# Designing a nanobody against a Costars domain

A threonine sits in a short loop of the target, a Costars domain-containing protein from Sar, and the starting nanobody surrounds it with side chains and backbone. Nobody measured binding here: every structure and outcome is a computer prediction.

Target sequence: MQDKINDEIEELKKDIQRLGKKNTLGKFSVPFGQLFDDEKAQQYYEALVGTLKAAKKQGVVDFQGQILLKGQHDKIEIILNQE

Starting nanobody: QVQLVETGGGLVQAGGSLRLSCAASGSTSSIKVVGWFRQAPGKEREFVATIALSDGSTYYADSVKGRFTISRDNGKNMVYLQMHSLKPEDTAIYYCAALLDLLRATPEGWDYWGQGTQVTVSS

In silico complex, binder last:
Amino acid sequence: MQDKINDEIEELKKDIQRLGKKNTLGKFSVPFGQLFDDEKAQQYYEALVGTLKAAKKQGVVDFQGQILLKGQHDKIEIILNQE
Amino acid sequence: QVQLVETGGGLVQAGGSLRLSCAASGSTSSIKVVGWFRQAPGKEREFVATIALSDGSTYYADSVKGRFTISRDNGKNMVYLQMHSLKPEDTAIYYCAALLDLLRATPEGWDYWGQGTQVTVSS
């Protein structure tokens, strides 16, 4: 269980860097909707929002709020703090 | 509630140097990051450099890295952009901007903007 979550978090780092771009602070950042809609991400993550919450708890990513809902929160930036 | 005023723009020959200043006033305690942006005629506004006020860490656009230096004074109400080795493509209006929330650090998320100062680099 922990190995699978850690594997997904490591892949999440790669996907944020693949899909996103460096923001004005030099950190990779991608809108949530863009990450959610990505074909590879849809096939790889069983529950992407769960992976994002776990990554935030570990300090790997950050984003505004506690809930990510497709549609309502598509423009919330997912910021990569640990590459 | 925050006012930003840029000074130091002007005309300079290619290869020359110029220092821009940004003075912040008003409710400045909420500012987390100060940045410089620029906009050339007919182009979109682009990021140039940022400095985080908490620890002084900096970040630069690739097009200016090694030629421009962003800095602050110890009073933290003045931020500077020292420009060296200026090129004609650096010609633009330069804007100082302030960011209050690190989670909104895309160019569109910056909260306060100055009026801009013109920099013109002649060949």

Numbering is sequential along each chain, with no antibody scheme. The threonine is T24. Residues 22 to 29, 62 to 64, E77 and I79 belong to the target, and all others named belong to the binder. Each mutant is built from and compared with the baseline, the leading design at that point.

## A105S

In CDR3, A105 touches N23 and L25, and its backbone hydrogen-bonds to T24. Is serine a predicted gain, loss or wash?

A large loss, with no reliable placement on the target. The contacts do not explain why one added hydroxyl costs so much.

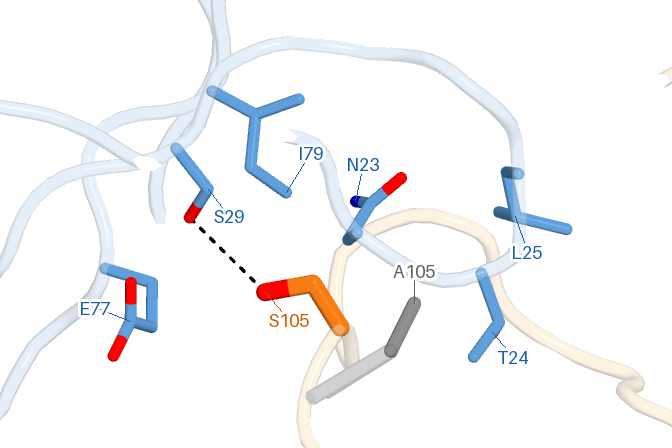
A105S near target N23, T24 and L25, with the old side chain gray, the new one orange and the target blue. The close-ups each come from a single predicted structure, whose polar contacts are dashed; the discussion ignores those that don't recur across predictions.

## V33Y/Y59I/A105V

V33 in CDR1 touches L25, Y59 in CDR2 covers T24 through G26, and A105 grips T24. Does this mutant gain or lose predicted affinity?

It loses a great deal, and its position becomes uncertain. All three changes border L25, so reshaping that enclosure may be responsible.

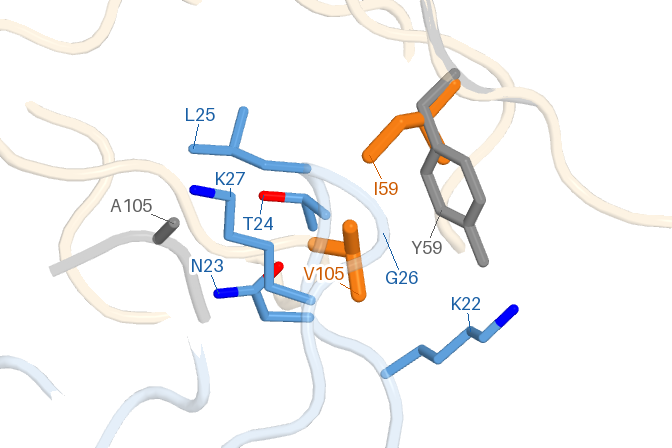
Y59I and A105V, overlaid on the baseline pose, near target T24, L25 and G26.

## A105P

A105 bonds to T24 through its backbone. What does proline do to the modelled strength of the complex?

It weakens it severely, leaving no dependable pose. Proline lacks an amide hydrogen and restricts the backbone, which could disrupt that bonding.

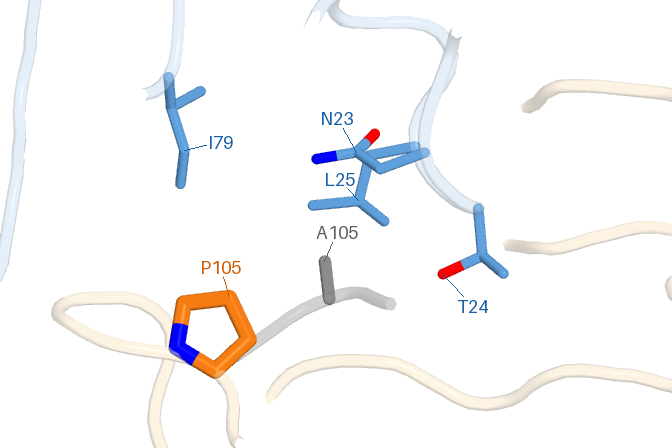
A105P, overlaid on the baseline pose, near target N23, T24 and L25.

## D55S/P107D/W110F

D55 in CDR2 has no lasting contact. In CDR3, P107 and W110 both touch T24, and W110 hydrogen-bonds to it. How do these changes alter predicted recognition?

Recognition worsens sharply, and no clear complex forms. Phenylalanine cannot supply the hydrogen bond, a plausible cause, though the other changes may contribute.

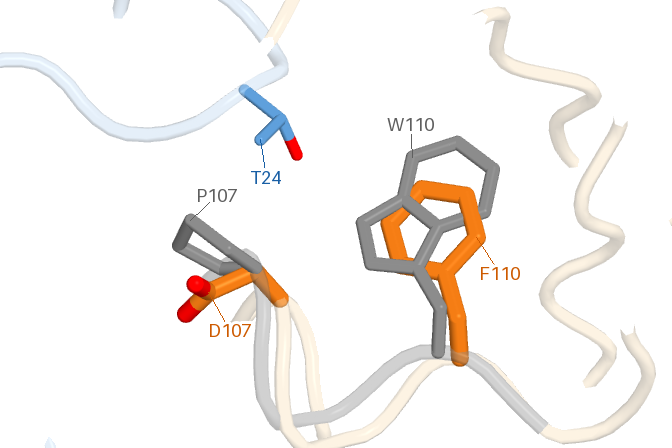
P107D and W110F, overlaid on the baseline pose, beside target T24.

## W110Y

W110 offers T24 both a ring and a hydrogen bond. With tyrosine, should we expect a gain, loss or wash?

A predicted gain, and this mutant becomes the baseline. Y110 keeps both interactions. Its smaller ring and hydroxyl may meet the threonine at a better angle.

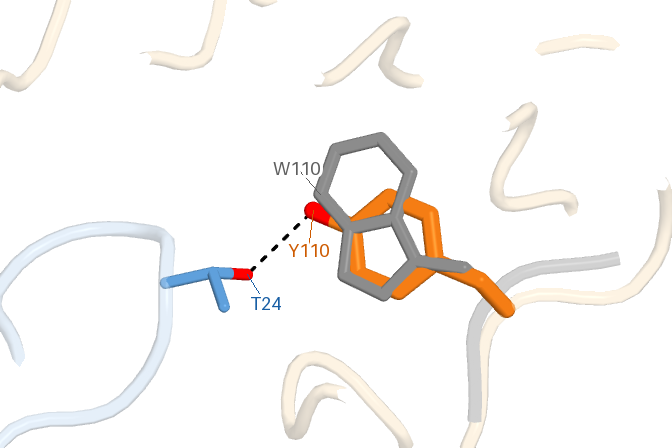
W110Y beside target T24.

## A52R/L103F/P107E

A52 in CDR2 makes no consistent contact, L103 in CDR3 rests against D62, F63, Q64 and I79, and P107 touches T24. Does predicted affinity rise or fall?

It rises, and all three changes enter the baseline. R52 still has no regular partner, F103 keeps D62 through Q64 but loses I79, and E107 only grazes T24. These contacts do not account for the gain.

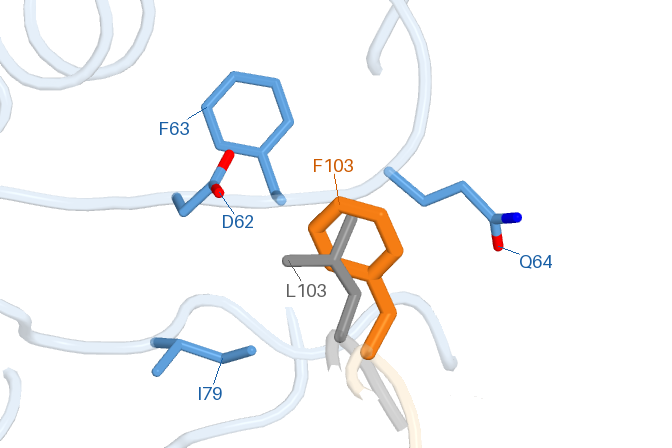
L103F near target D62, F63, Q64 and I79.

## Y59L/D101Y

Y59 lies across T24 through G26, while D101 in CDR3 just brushes Q64. What does this pair do to the computed complex?

It weakens it greatly, and the docking is unreliable. Leucine may cover the loop less well than a flat ring, or tyrosine may crowd CDR3.

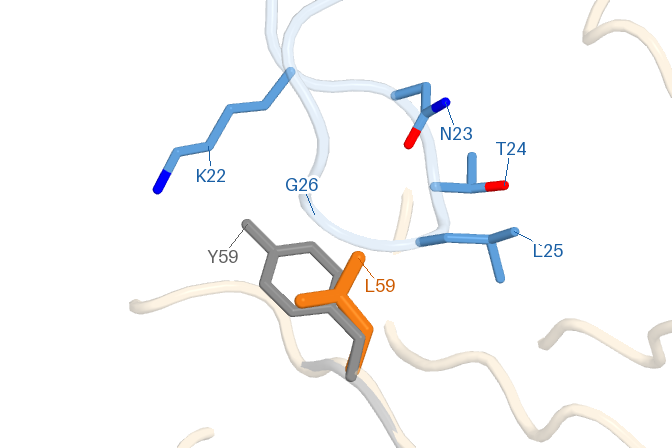
Y59L, overlaid on the baseline pose, near target T24, L25 and G26.

## F103L/A105Q

F103 touches D62 through Q64, and A105 sits against N23 and L25 while bonding to T24. How does modelled recognition respond?

It improves, and both changes join the baseline. The restored L103 touches the same residues as F103. Q105 keeps alanine's contacts, hydrogen-bonds to N23, reaches I79 and adds a backbone bond to E77. The backbone of T106 now bonds to E77 too, and T50 in CDR2 reaches L25.

Glutamine's length and amide seem suited to bridging the target's loop and strands, although its effect is not separated from that of F103L.

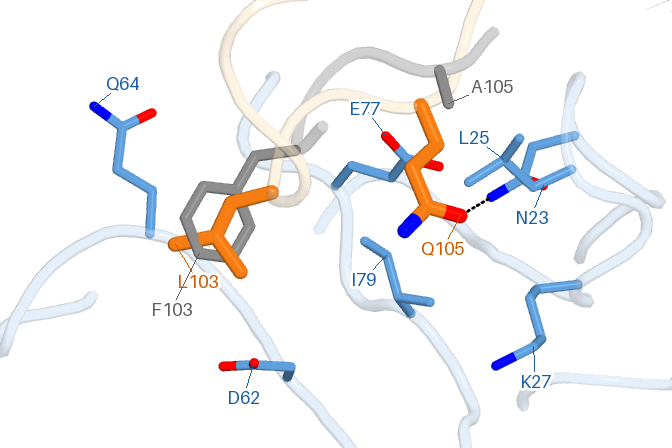
A105Q and F103L near target N23, L25, D62, Q64, E77 and I79.

## T106R

T106 leans against E77 and bonds to it through the backbone. Is arginine a predicted gain, loss or wash?

A heavy loss, with no settled pose. A salt bridge to E77 looks possible on paper, but the long side chain may disturb the close backbone approach.

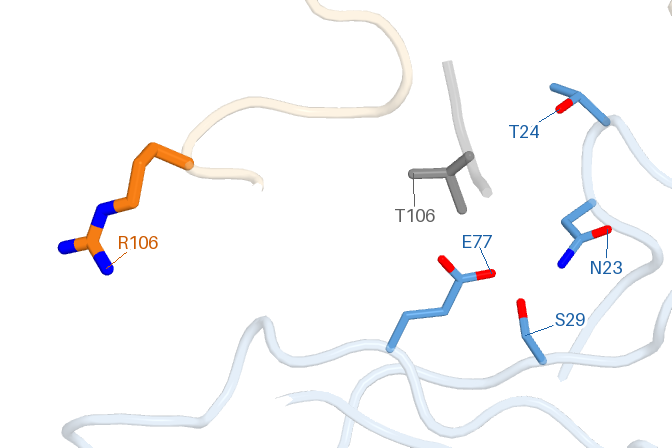
T106R, overlaid on the baseline pose, near target N23, S29 and E77.

## Y110H

Y110 touches and hydrogen-bonds to T24. Does histidine gain or lose computed affinity?

It loses much of it, and the binder is no longer clearly placed. Histidine can form hydrogen bonds, but may lack the reach of tyrosine or tryptophan.

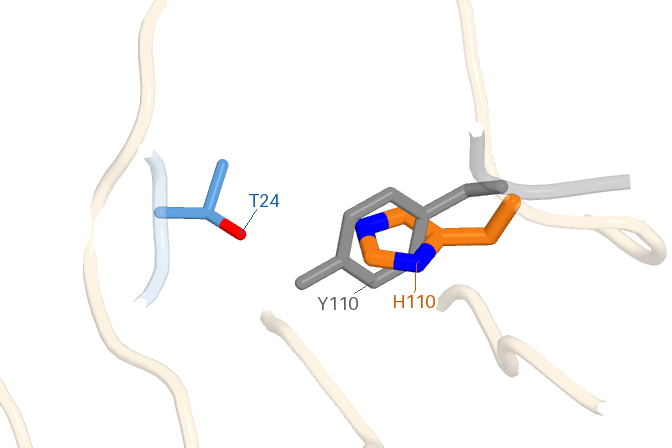
Y110H, overlaid on the baseline pose, beside target T24.

## V33L/L103F/Q105N

V33 touches L25, L103 meets D62 through Q64, and Q105 links the T24 loop with E77 and I79. What happens to the predicted strength of the complex?

It falls steeply. L33 and F103 keep their partners. N105 touches N23 and bonds to T24, but gives up L25, E77, I79 and the bond to N23. The T50 contact with L25 and the T106 bond to E77 also vanish. Asparagine, one carbon shorter, may be unable to span the site, though it is not tested alone.

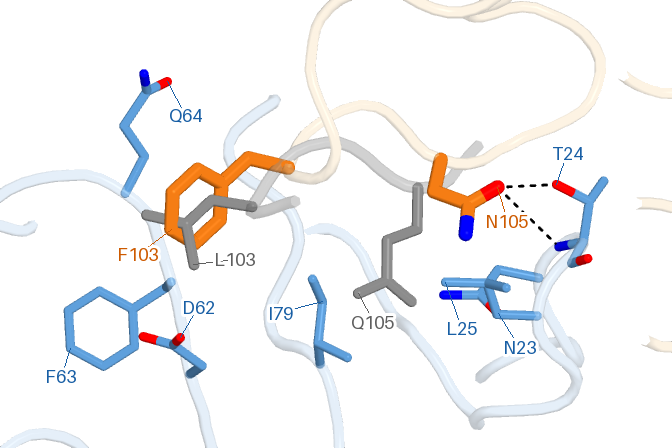
Q105N and L103F near target N23, T24, L25, Q64 and I79.

## Y59H/D101Y

Y59 covers T24 through G26, and D101 is at the fringe of Q64. How does this pair alter predicted recognition?

It becomes far worse, with no trustworthy pose. Histidine is smaller and more polar than tyrosine, but D101Y appears again and could explain both losses.

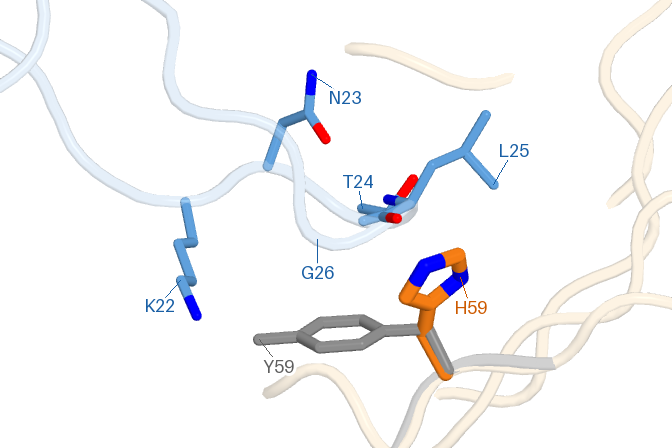
Y59H, overlaid on the baseline pose, near target T24, L25 and G26.

## L103I/E107T/Y110W

L103 lies against D62 through Q64, E107 skims T24, and Y110 bonds to it. Do these changes predict a gain, loss or wash?

A large loss, with the placement left unresolved. Tryptophan gives back an earlier gain, yet it supported a complex in the starting design, so the branched side chains at 103 and 107 may add to the damage.

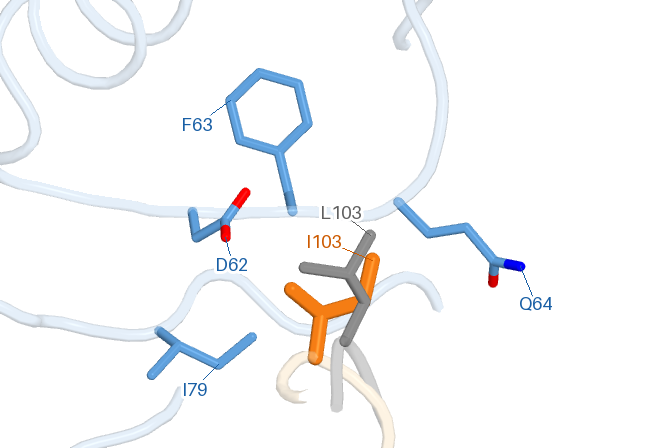
L103I, overlaid on the baseline pose, near target D62, F63 and Q64.

## Y59K/L102A/L103P

Y59 covers the T24 loop, L102 in CDR3 lightly touches L25 and I79, and L103 meets D62 through Q64. Is affinity predicted to go up or down?

Far down, and no convincing complex emerges. Losing a ring and two leucines strips away nonpolar surface, and proline may also bend CDR3.

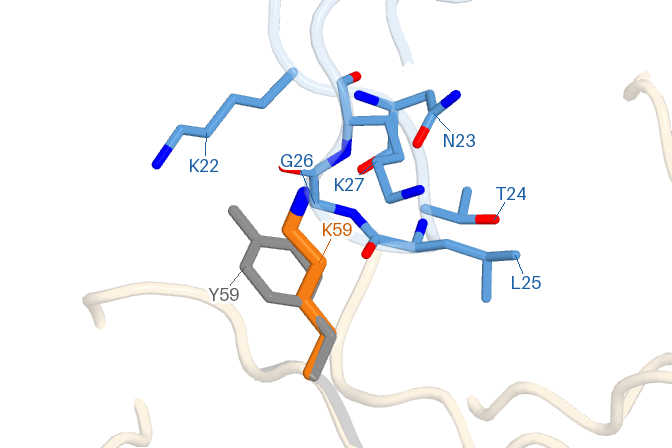
Y59K, overlaid on the baseline pose, near target T24, L25 and G26.

## T50S/Y59W/D101Y

T50 touches T24 and L25 and bonds to the T24 backbone. Y59 covers the same loop, and D101 grazes Q64. What do these changes do to the modelled complex?

They weaken it drastically, leaving the pose in doubt. Serine drops a methyl and tryptophan adds bulk, either of which might spoil the fit. D101Y again clouds the interpretation.

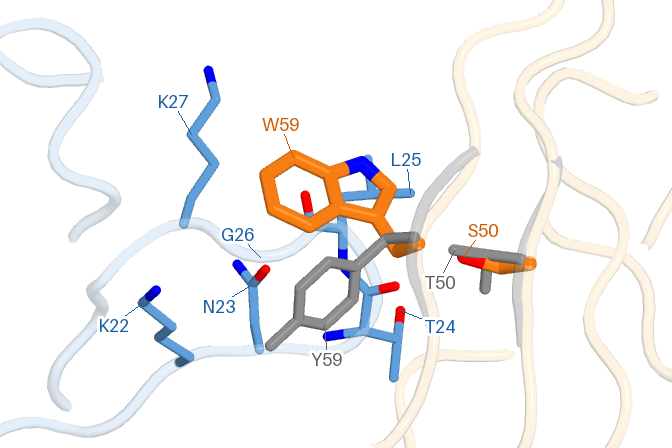
Y59W and T50S, overlaid on the baseline pose, near target T24, L25 and G26.

## Y59F

Y59 touches T24, L25 and G26. How does removing its hydroxyl alter predicted recognition?

Recognition is essentially unchanged, and the baseline keeps tyrosine. F59 loses T24 but retains L25 and G26, suggesting that the ring does the useful work.

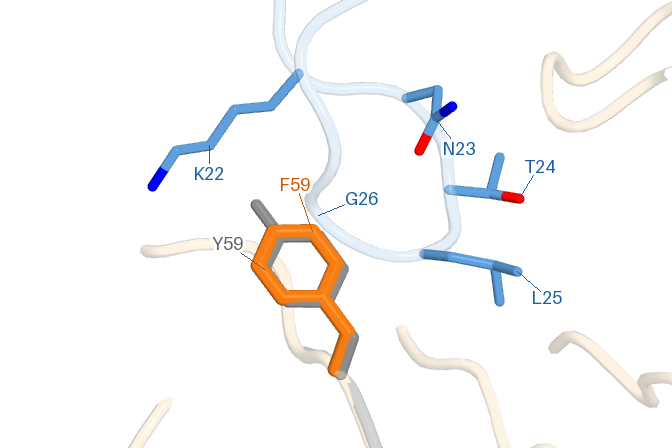
Y59F near target T24, L25 and G26.

## T106V/Y110L

T106 holds E77, and Y110 bonds to T24. Is this pair a computed gain, loss or wash?

A major loss, without a well-defined pose. Both changes remove hydroxyls. Leucine cannot bond to T24 through its side chain, a likely cost, though valine may share the blame.

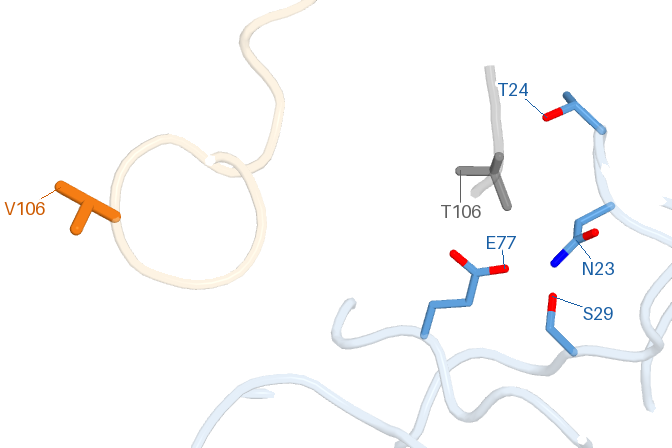
T106V, overlaid on the baseline pose, near target N23, S29 and E77.

## K32D

K32 in CDR1 has no sustained contact with the target. Does reversing its charge gain or lose predicted affinity?

It loses substantially, and the binder's position is uncertain. Direct contacts offer no explanation, so an effect on loop shape or overall charge is only a guess.

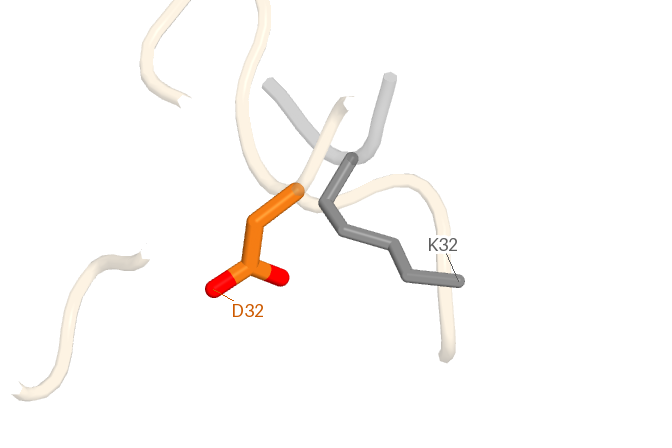
K32D, with no target residue near enough to draw.

## What this target wants

The best design is the baseline reached with F103L/A105Q. It differs from the start by A52R/A105Q/P107E/W110Y and is predicted to bind far better, with a confidently modelled interface.

Final sequence: QVQLVETGGGLVQAGGSLRLSCAASGSTSSIKVVGWFRQAPGKEREFVATIRLSDGSTYYADSVKGRFTISRDNGKNMVYLQMHSLKPEDTAIYYCAALLDLLRQTEEGYDYWGQGTQVTVSS

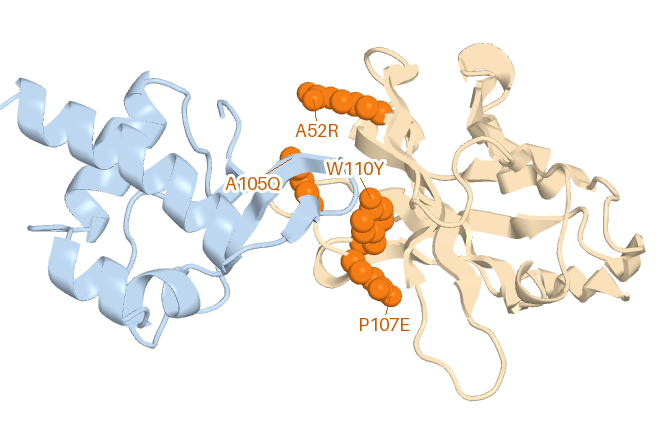
The final complex, with the target pale blue, the binder pale orange and side chains that differ from the start as orange spheres.

The predictions favor enclosing target T24 with both nonpolar surface and hydrogen bonds. Framework F37 and F47 lie against it, T50 bonds to its backbone, and position 110 does best with tyrosine, a ring with a far-reaching polar tip. Target L25 is met by V33 and a ring at 59, where tyrosine and phenylalanine fare alike.

In CDR3, the favored design has glutamine at 105, holding T24 by its backbone while reaching N23, E77 and I79. Threonine at 106 sits against E77, and leucine at 103 covers D62 through Q64. R52 and E107 come along without a demonstrated role.

The predictions argue against serine or proline at 105, arginine at 106, histidine at 110 and aspartate at 32, each costly on its own. Asparagine at 105, tyrosine at 101 and side chains at 110 that cannot hydrogen-bond are also suspect, though they lose only alongside other changes.